User: How does a nanobody grip a surface where greasy side chains lie among charges of both signs? That is the problem at this site on a Thermus nucleotidyltransferase domain-containing protein.

Target: MATSLEQEKEAVLTALAPYLQGRGVKLILYGSHARGEAGRGSDLDLALLSPTPLGELLPLLRDVLEEAPVLHRVDLVDLGEVDPAFRERVLREGIVWAEF

Starting nanobody: QVQLVESGGGSAQPGGSLRLSCAVSGSNFDILLMGWFRQAPGKQRELVARIITGNGRTNYADSVKGRFTISRDNGWNTVYLQSNSLKPEDSAVYYCNVLVFNRVTGRIEEYWGQGTQVTVSS

Predicted complex (target, then binder):
């Protein structure tokens, strides 16, 4: 049985919470899943909007998500560090999944 | 609902300065990005400057770097554009723009001000 997007959202939030709790970070879904255009093999495109630099936390969070029970390949970016044009696109199409 | 009010436009001589302000009002939202766009007659609207509310990071169009500075108040209710060393090509209607997280709808929404004219004599 394919895992629903809601089940994967819950798995992602559970995996990230221990590291992000209390930091004021927003987790944003973007890309094809946010646009309602996702195919079966579409990546799960996630972005973090953080009030403080993530630094070495970002690679750690990526490793954590690799071990999470998520069927899609997950891309995770720091919106504070990406190209400004890309950041604009993410925020205009994005859906906030959580606030930590 | 969110409302934006720009002020501070007007006329300037080449080399002069203007300070634009945009007051953001409303309830039940978090501002994620604030910024300024401009549109000259017959041209497309272009980004001038942006600031991320979280980390305060800024970015500028190449045409204004070193001359314009975006800033905000501590409460993130007002965004400013200090426009120095003005040139005739800076003449345009300047629009305040914000991207907000709407706590009622749960969505990211975009809002625009009505615009303020900046005219730099040639």
């Amino acid at each position: 049985m394919a895992t629903s997007l809601e089940q994967e959202k819950e798995a992602v939030l559970t995996a990230l919470a221990p590291y992000l709790q209390g930091r004021g970070v927003k987790l944003i879904l973007y890309g094809s899943h946010a646009r309602g255009e996702a195919g079966r093999g579409s990546d799960l495109d996630l972005a973090l909007l953080s009030p403080t630099p993530l630094g070495e936390l970002l690679p750690l969070l990526r490793d954590v998500l690799e071990e999470a029970p998520v069927l899609h390949r997950v891309d995770l970016v720091d919106l504070g560090e990406v190209d400004p044009a890309f950041r604009e696109r993410v925020l205009r199409e994005g859906i906030v999944w959580a606030e930590f | 609902q969110v409302q934006l009010v720009e002020s501070g436009g007007g006329s300037a001589q080449p080399g002069g300065s203007l300070r634009l302000s945009c007051a953001v009002s409303g309830s039940n939202f978090d501002i994620l990005l604030m910024g300024w766009f401009r549109q000259a007659p017959g041209k497309q609207r272009e980004l001038v400057a942006r600031i991320i509310t979280g980390n305060g990071r800024t970015n500028y169009a190449d045409s204004v770097k070193g001359r314009f500075t975006i800033s905000r108040d501590n409460g993130w209710n007002t965004v400013y554009l200090q426009s120095n060393s003005l040139k005739p090509e800076d003449s345009a209607v300047y629009y305040c723009n914000v991207l907000v997280f709407n706590r009622v709808t749960g969505r990211i929404e975009e809002y625009w001000g009505q615009g303020t004219q900046v005219t730099v004599s040639s």

Expert: It has to cover the nonpolar patches without stranding charges away from water or a partner. All structures and binding outcomes here are computed, with no experiment behind them. Numbering is sequential along each chain, not by an antibody scheme. Each mutant is made from and compared with the template, the best design so far.

User: The binder's Ile52, in CDR2, rests against target Arg87. Would I52N be a step backward?

Expert: Yes, predicted binding worsens. Asn52 only grazes target Leu49 and Arg87, so a polar amide probably cannot replace isoleucine's nonpolar packing.

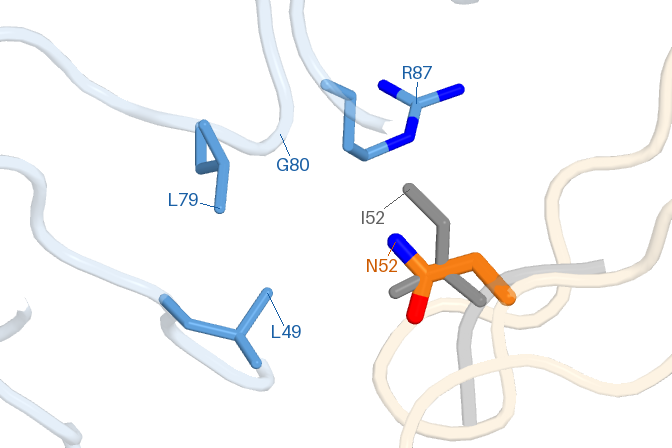
I52N, with the old side chain gray, the new one orange, and target Leu49, Leu79, Gly80 and Arg87 blue. Here and below, any dashes link polar atoms that lie close in one sampled model; only those that persist from model to model count as bonds in the text.

User: In CDR3, Ile108 lies on target Leu91 and Val96. Is I108L something I'd regret ordering?

Expert: Probably; modelled binding gets much worse. No reliable pose emerges. Since the two residues are isomers, the branching of the side chain likely matters.

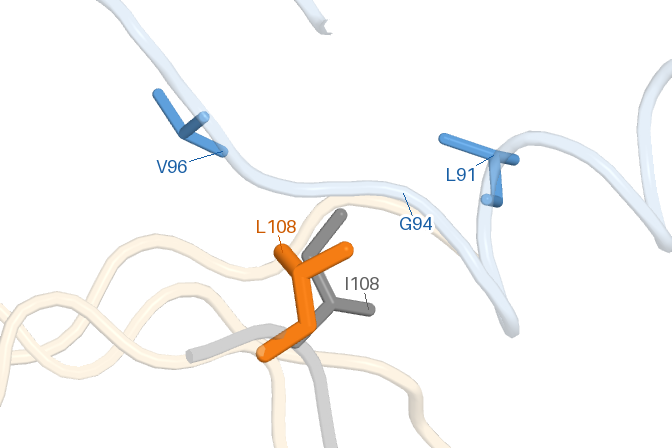
I108L beside target Leu91, Gly94 and Val96.

User: Leu32 in CDR1 contacts target Lys26 and Leu49. Assess whether L32F damages binding.

Expert: It does; predicted binding suffers. Phe32 keeps both partners and also reaches target Leu91 and Val96. The contacts don't explain the decline, though the ring may crowd the interface.

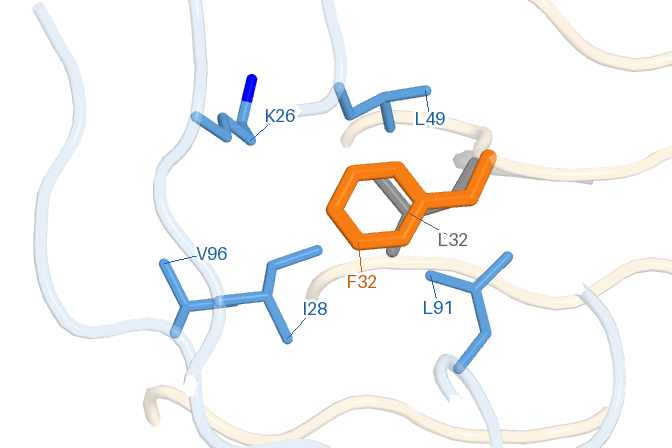
L32F among target Lys26, Ile28, Leu49, Leu91 and Val96.

User: Asp30 in CDR1 forms a salt bridge with target Lys26, but sits near the like-charged Glu99. Would D30N be a step backward?

Expert: Yes, a large one in the prediction, which leaves the binder's placement uncertain. Losing the attraction to lysine may cost more than easing the repulsion gains.

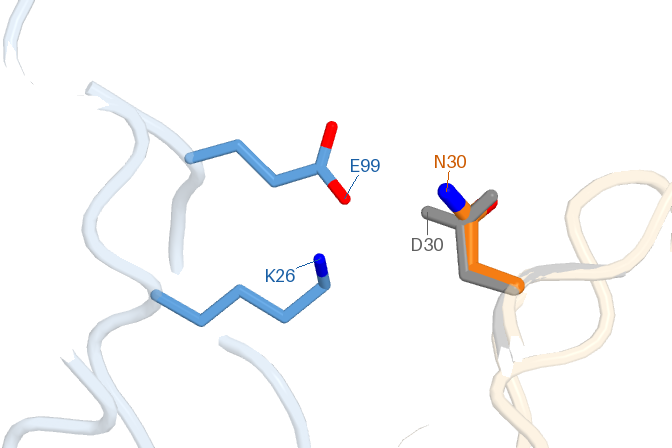
D30N overlaid on the template's pose, near target Lys26 and Glu99.

User: Arg50 in CDR2 presses against target Glu88 and pairs with its charge, close to target Arg92. Would I regret ordering R50Q?

Expert: Probably; expected binding falls sharply, with no dependable pose. Glutamine is shorter and neutral, so it presumably forfeits the salt bridge.

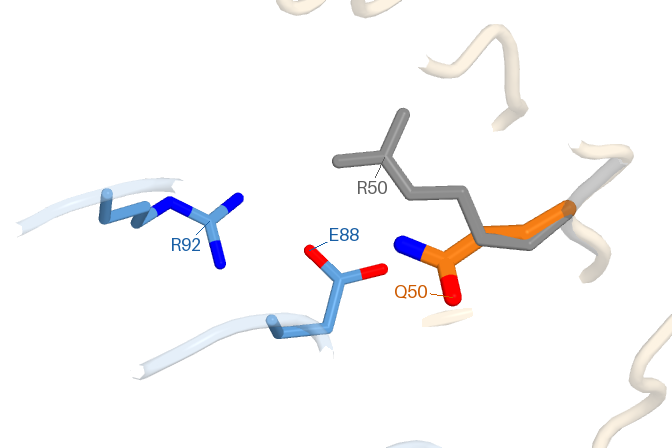
R50Q overlaid on the template's pose, near target Glu88 and Arg92.

User: Back to binder Asp30, the partner of target Lys26. Assess whether D30R damages binding.

Expert: It does; computed binding suffers badly, and the docking is unreliable. Arginine could in principle pair with target Glu99, but its bulk and repulsion from Lys26 may outweigh that.

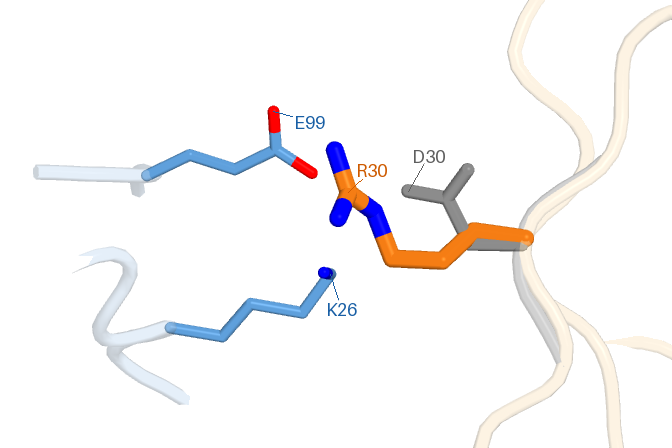
D30R on the template's pose, with target Lys26 and Glu99.

User: R50K keeps the binder's positive charge opposite target Glu88. Would it be a step backward?

Expert: Yes, predicted binding worsens greatly, with no trustworthy pose. Charge alone seems insufficient; arginine's reach and flat, hydrogen-bonding guanidinium group may be needed too.

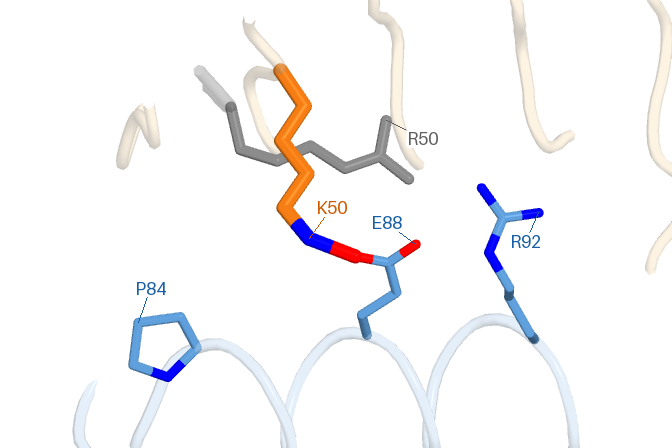
R50K beside target Pro84, Glu88 and Arg92.

User: Leu33 in CDR1 leans on target Leu91. Is L33P an order I'd regret?

Expert: Probably; modelled binding gets far worse, and no clear arrangement emerges. Proline has less reach and restricts the backbone, either of which could disturb this contact.

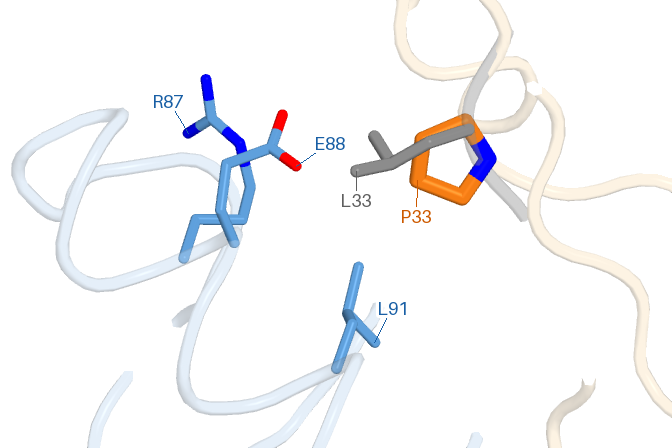
L33P on the template's pose, with target Arg87, Glu88 and Leu91.

User: Assess whether R50Y, replacing the binder's arginine at target Glu88 with a ring, damages binding.

Expert: It does, severely, according to the prediction. The pose is again uncertain. Like glutamine and lysine, tyrosine lacks arginine's combination of charge and shape, which may be the common cause.

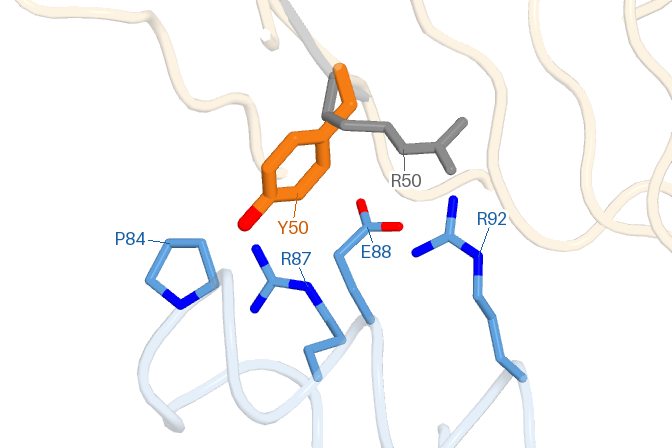
R50Y on the template's pose, with target Pro84, Arg87, Glu88 and Arg92.

User: Would L33F, enlarging the binder's leucine against target Leu91, be a step backward?

Expert: Yes, expected binding drops steeply, without a credible pose. Taken with proline, this suggests a space fitted to leucine, where being nonpolar is not enough.

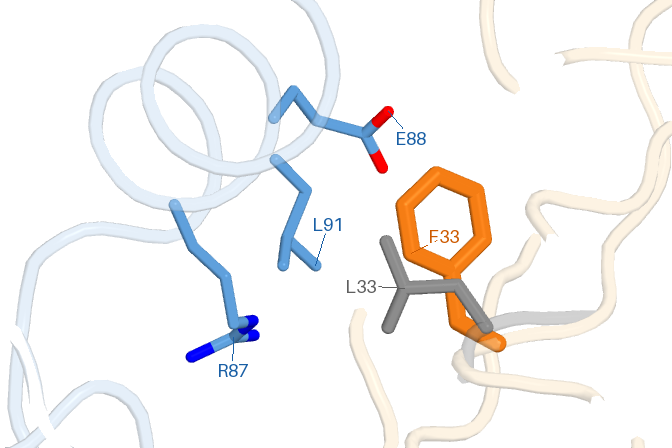
L33F on the template's pose, with target Arg87, Glu88 and Leu91.

User: Gly54 in CDR2 just brushes target Pro51. Is G54A something I'd regret ordering?

Expert: No, it improves predicted binding, and this mutant becomes the template. Ala54 lightly meets target Leu49, Ser50 and Pro51, while binder Arg107 gains contact with target Ile95. The methyl group may fill a small gap or steady the loop.

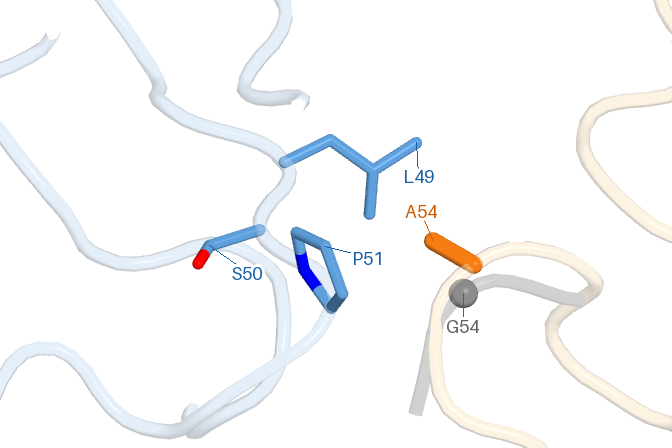
G54A beside target Leu49, Ser50 and Pro51.

User: Binder Ile108 now sits against target Leu91, Gly94 and Val96. Assess whether I108F damages binding.

Expert: It does; modelled binding suffers heavily, leaving no reliable contacts to inspect. As with leucine, the loss of isoleucine's branch next to the backbone may spoil the fit.

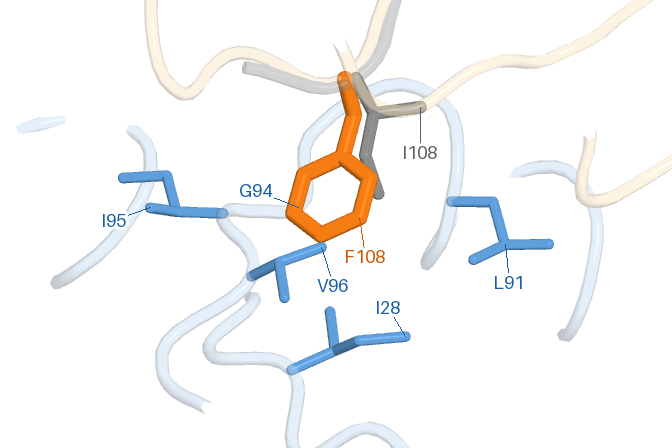
I108F on the template's pose, with target Ile28, Leu91, Gly94, Ile95 and Val96.

User: Binder Asp30 both touches target Lys26 and pairs with its charge. Would D30Y be a step backward?

Expert: Yes, computed binding is far worse and the pose unresolved. Asparagine, arginine and tyrosine all remove a small acidic group, which this template apparently prefers.

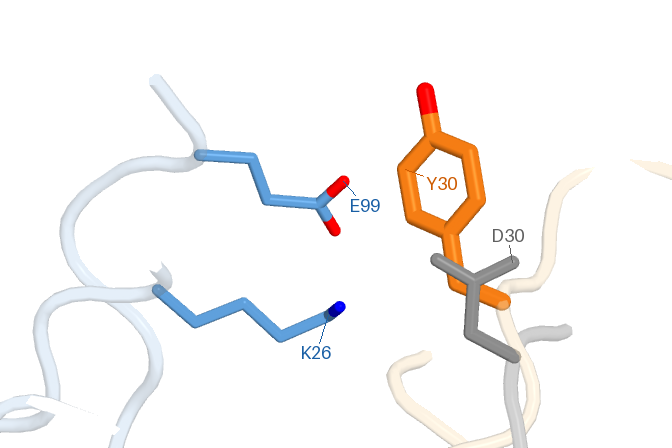
D30Y near target Lys26 and Glu99.

User: Phe101 in CDR3 lies against target Val96 and Glu99. Would I regret ordering F101G?

Expert: No, it greatly improves predicted binding, so the template now carries G54A and F101G. Gly101 scarcely reaches target Val96, and the salt bridges from binder Asp30 to target Lys26 and binder Arg103 to target Glu99 disappear. However, binder Ile108 gains contact with target Ile28. Removing the ring may let CDR3 settle more snugly. The result also cautions against explaining Asp30 by its salt bridge alone.

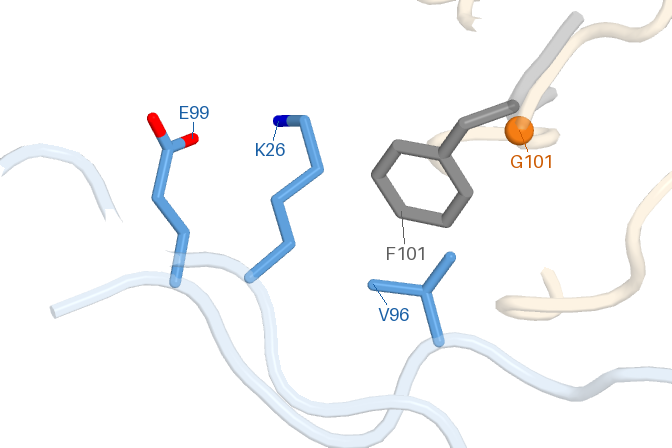
F101G beside target Lys26, Val96 and Glu99.

User: Glu110 in CDR3 lies along target Arg92 and forms a salt bridge with it. Assess whether E110Y damages binding.

Expert: It does; expected binding suffers greatly, with no convincing pose. Tyrosine cannot balance Arg92's charge, which may matter especially with binder Arg50 nearby.

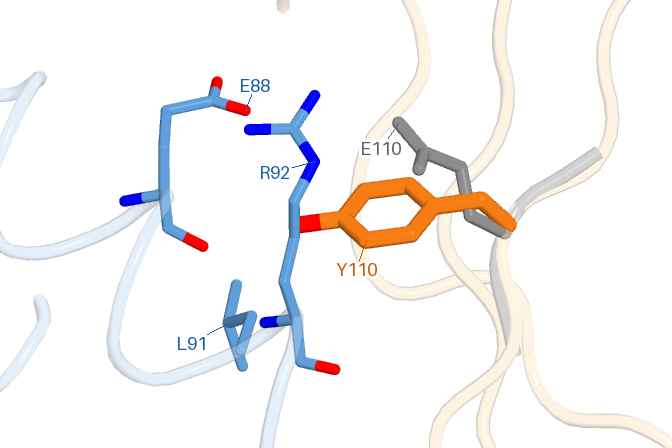
E110Y on the template's pose, with target Glu88, Leu91 and Arg92.

User: In this template, binder Ala54 rests on target Leu49. Would the reversion A54G be a step backward?

Expert: Yes, predicted binding worsens, so alanine stays. Gly54 only skims target Leu49, Ser50 and Pro51. Binder Leu32 gains target Leu91, and binder Ile52 gains target Leu49 and Leu79, but binder Asn55, Arg107 and Ile108 lose target Pro51, Ile95 and Ile28, respectively. The methyl group seems to influence how several loops sit.

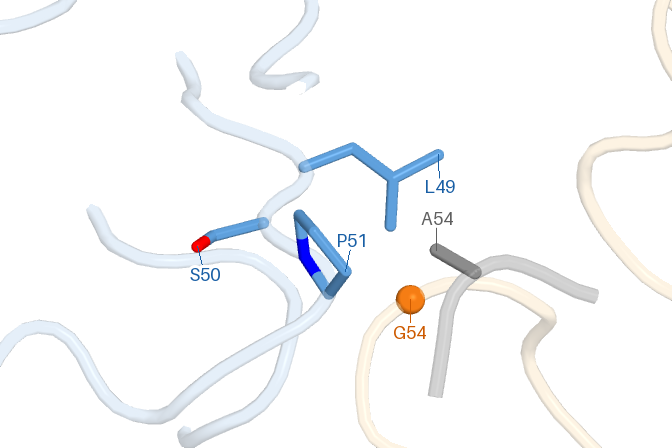
A54G beside target Leu49, Ser50 and Pro51.

User: Which design is best overall, and what does this target want?

Expert: The mutant with G54A and F101G, predicted to bind far better than the starting nanobody, has a confidently modelled interface.

Its sequence: QVQLVESGGGSAQPGGSLRLSCAVSGSNFDILLMGWFRQAPGKQRELVARIITANGRTNYADSVKGRFTISRDNGWNTVYLQSNSLKPEDSAVYYCNVLVGNRVTGRIEEYWGQGTQVTVSS

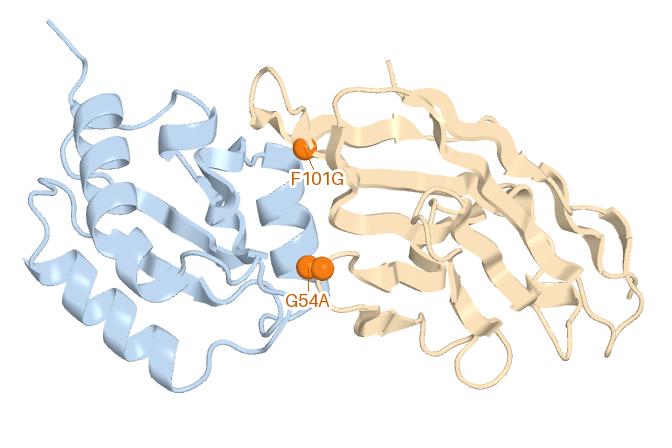
The final complex, with the target pale blue, the binder pale orange and the side chains changed from the start as orange spheres.

The predictions favor closely fitted aliphatic side chains on the binder: Leu32 against target Lys26 and Leu49, Leu33 against Leu91, Ile52 against Arg87, and Ile108 among Ile28, Leu91, Gly94 and Val96. They also favor alanine at binder position 54 and glycine at 101. In that design, binder Gly106 and Ile108 form backbone hydrogen bonds with target Val96 and Gly94, respectively.

Around this core, they favor matched charges, with binder Arg50 at target Glu88 and binder Glu110 at target Arg92. Binder Arg57 also pairs with target Glu81, though no mutation tests it. Binder Asp30 is best kept, with the caveat that its replacements all precede F101G.

The changes to avoid, by these predictions, are aromatic rings at binder positions 32, 33 and 108, proline at 33, a polar amide at 52, and loss of the charges at 30, 50 or 110. Even conservative swaps such as R50K and I108L are strongly disfavored, so shape appears to matter as much as chemical class.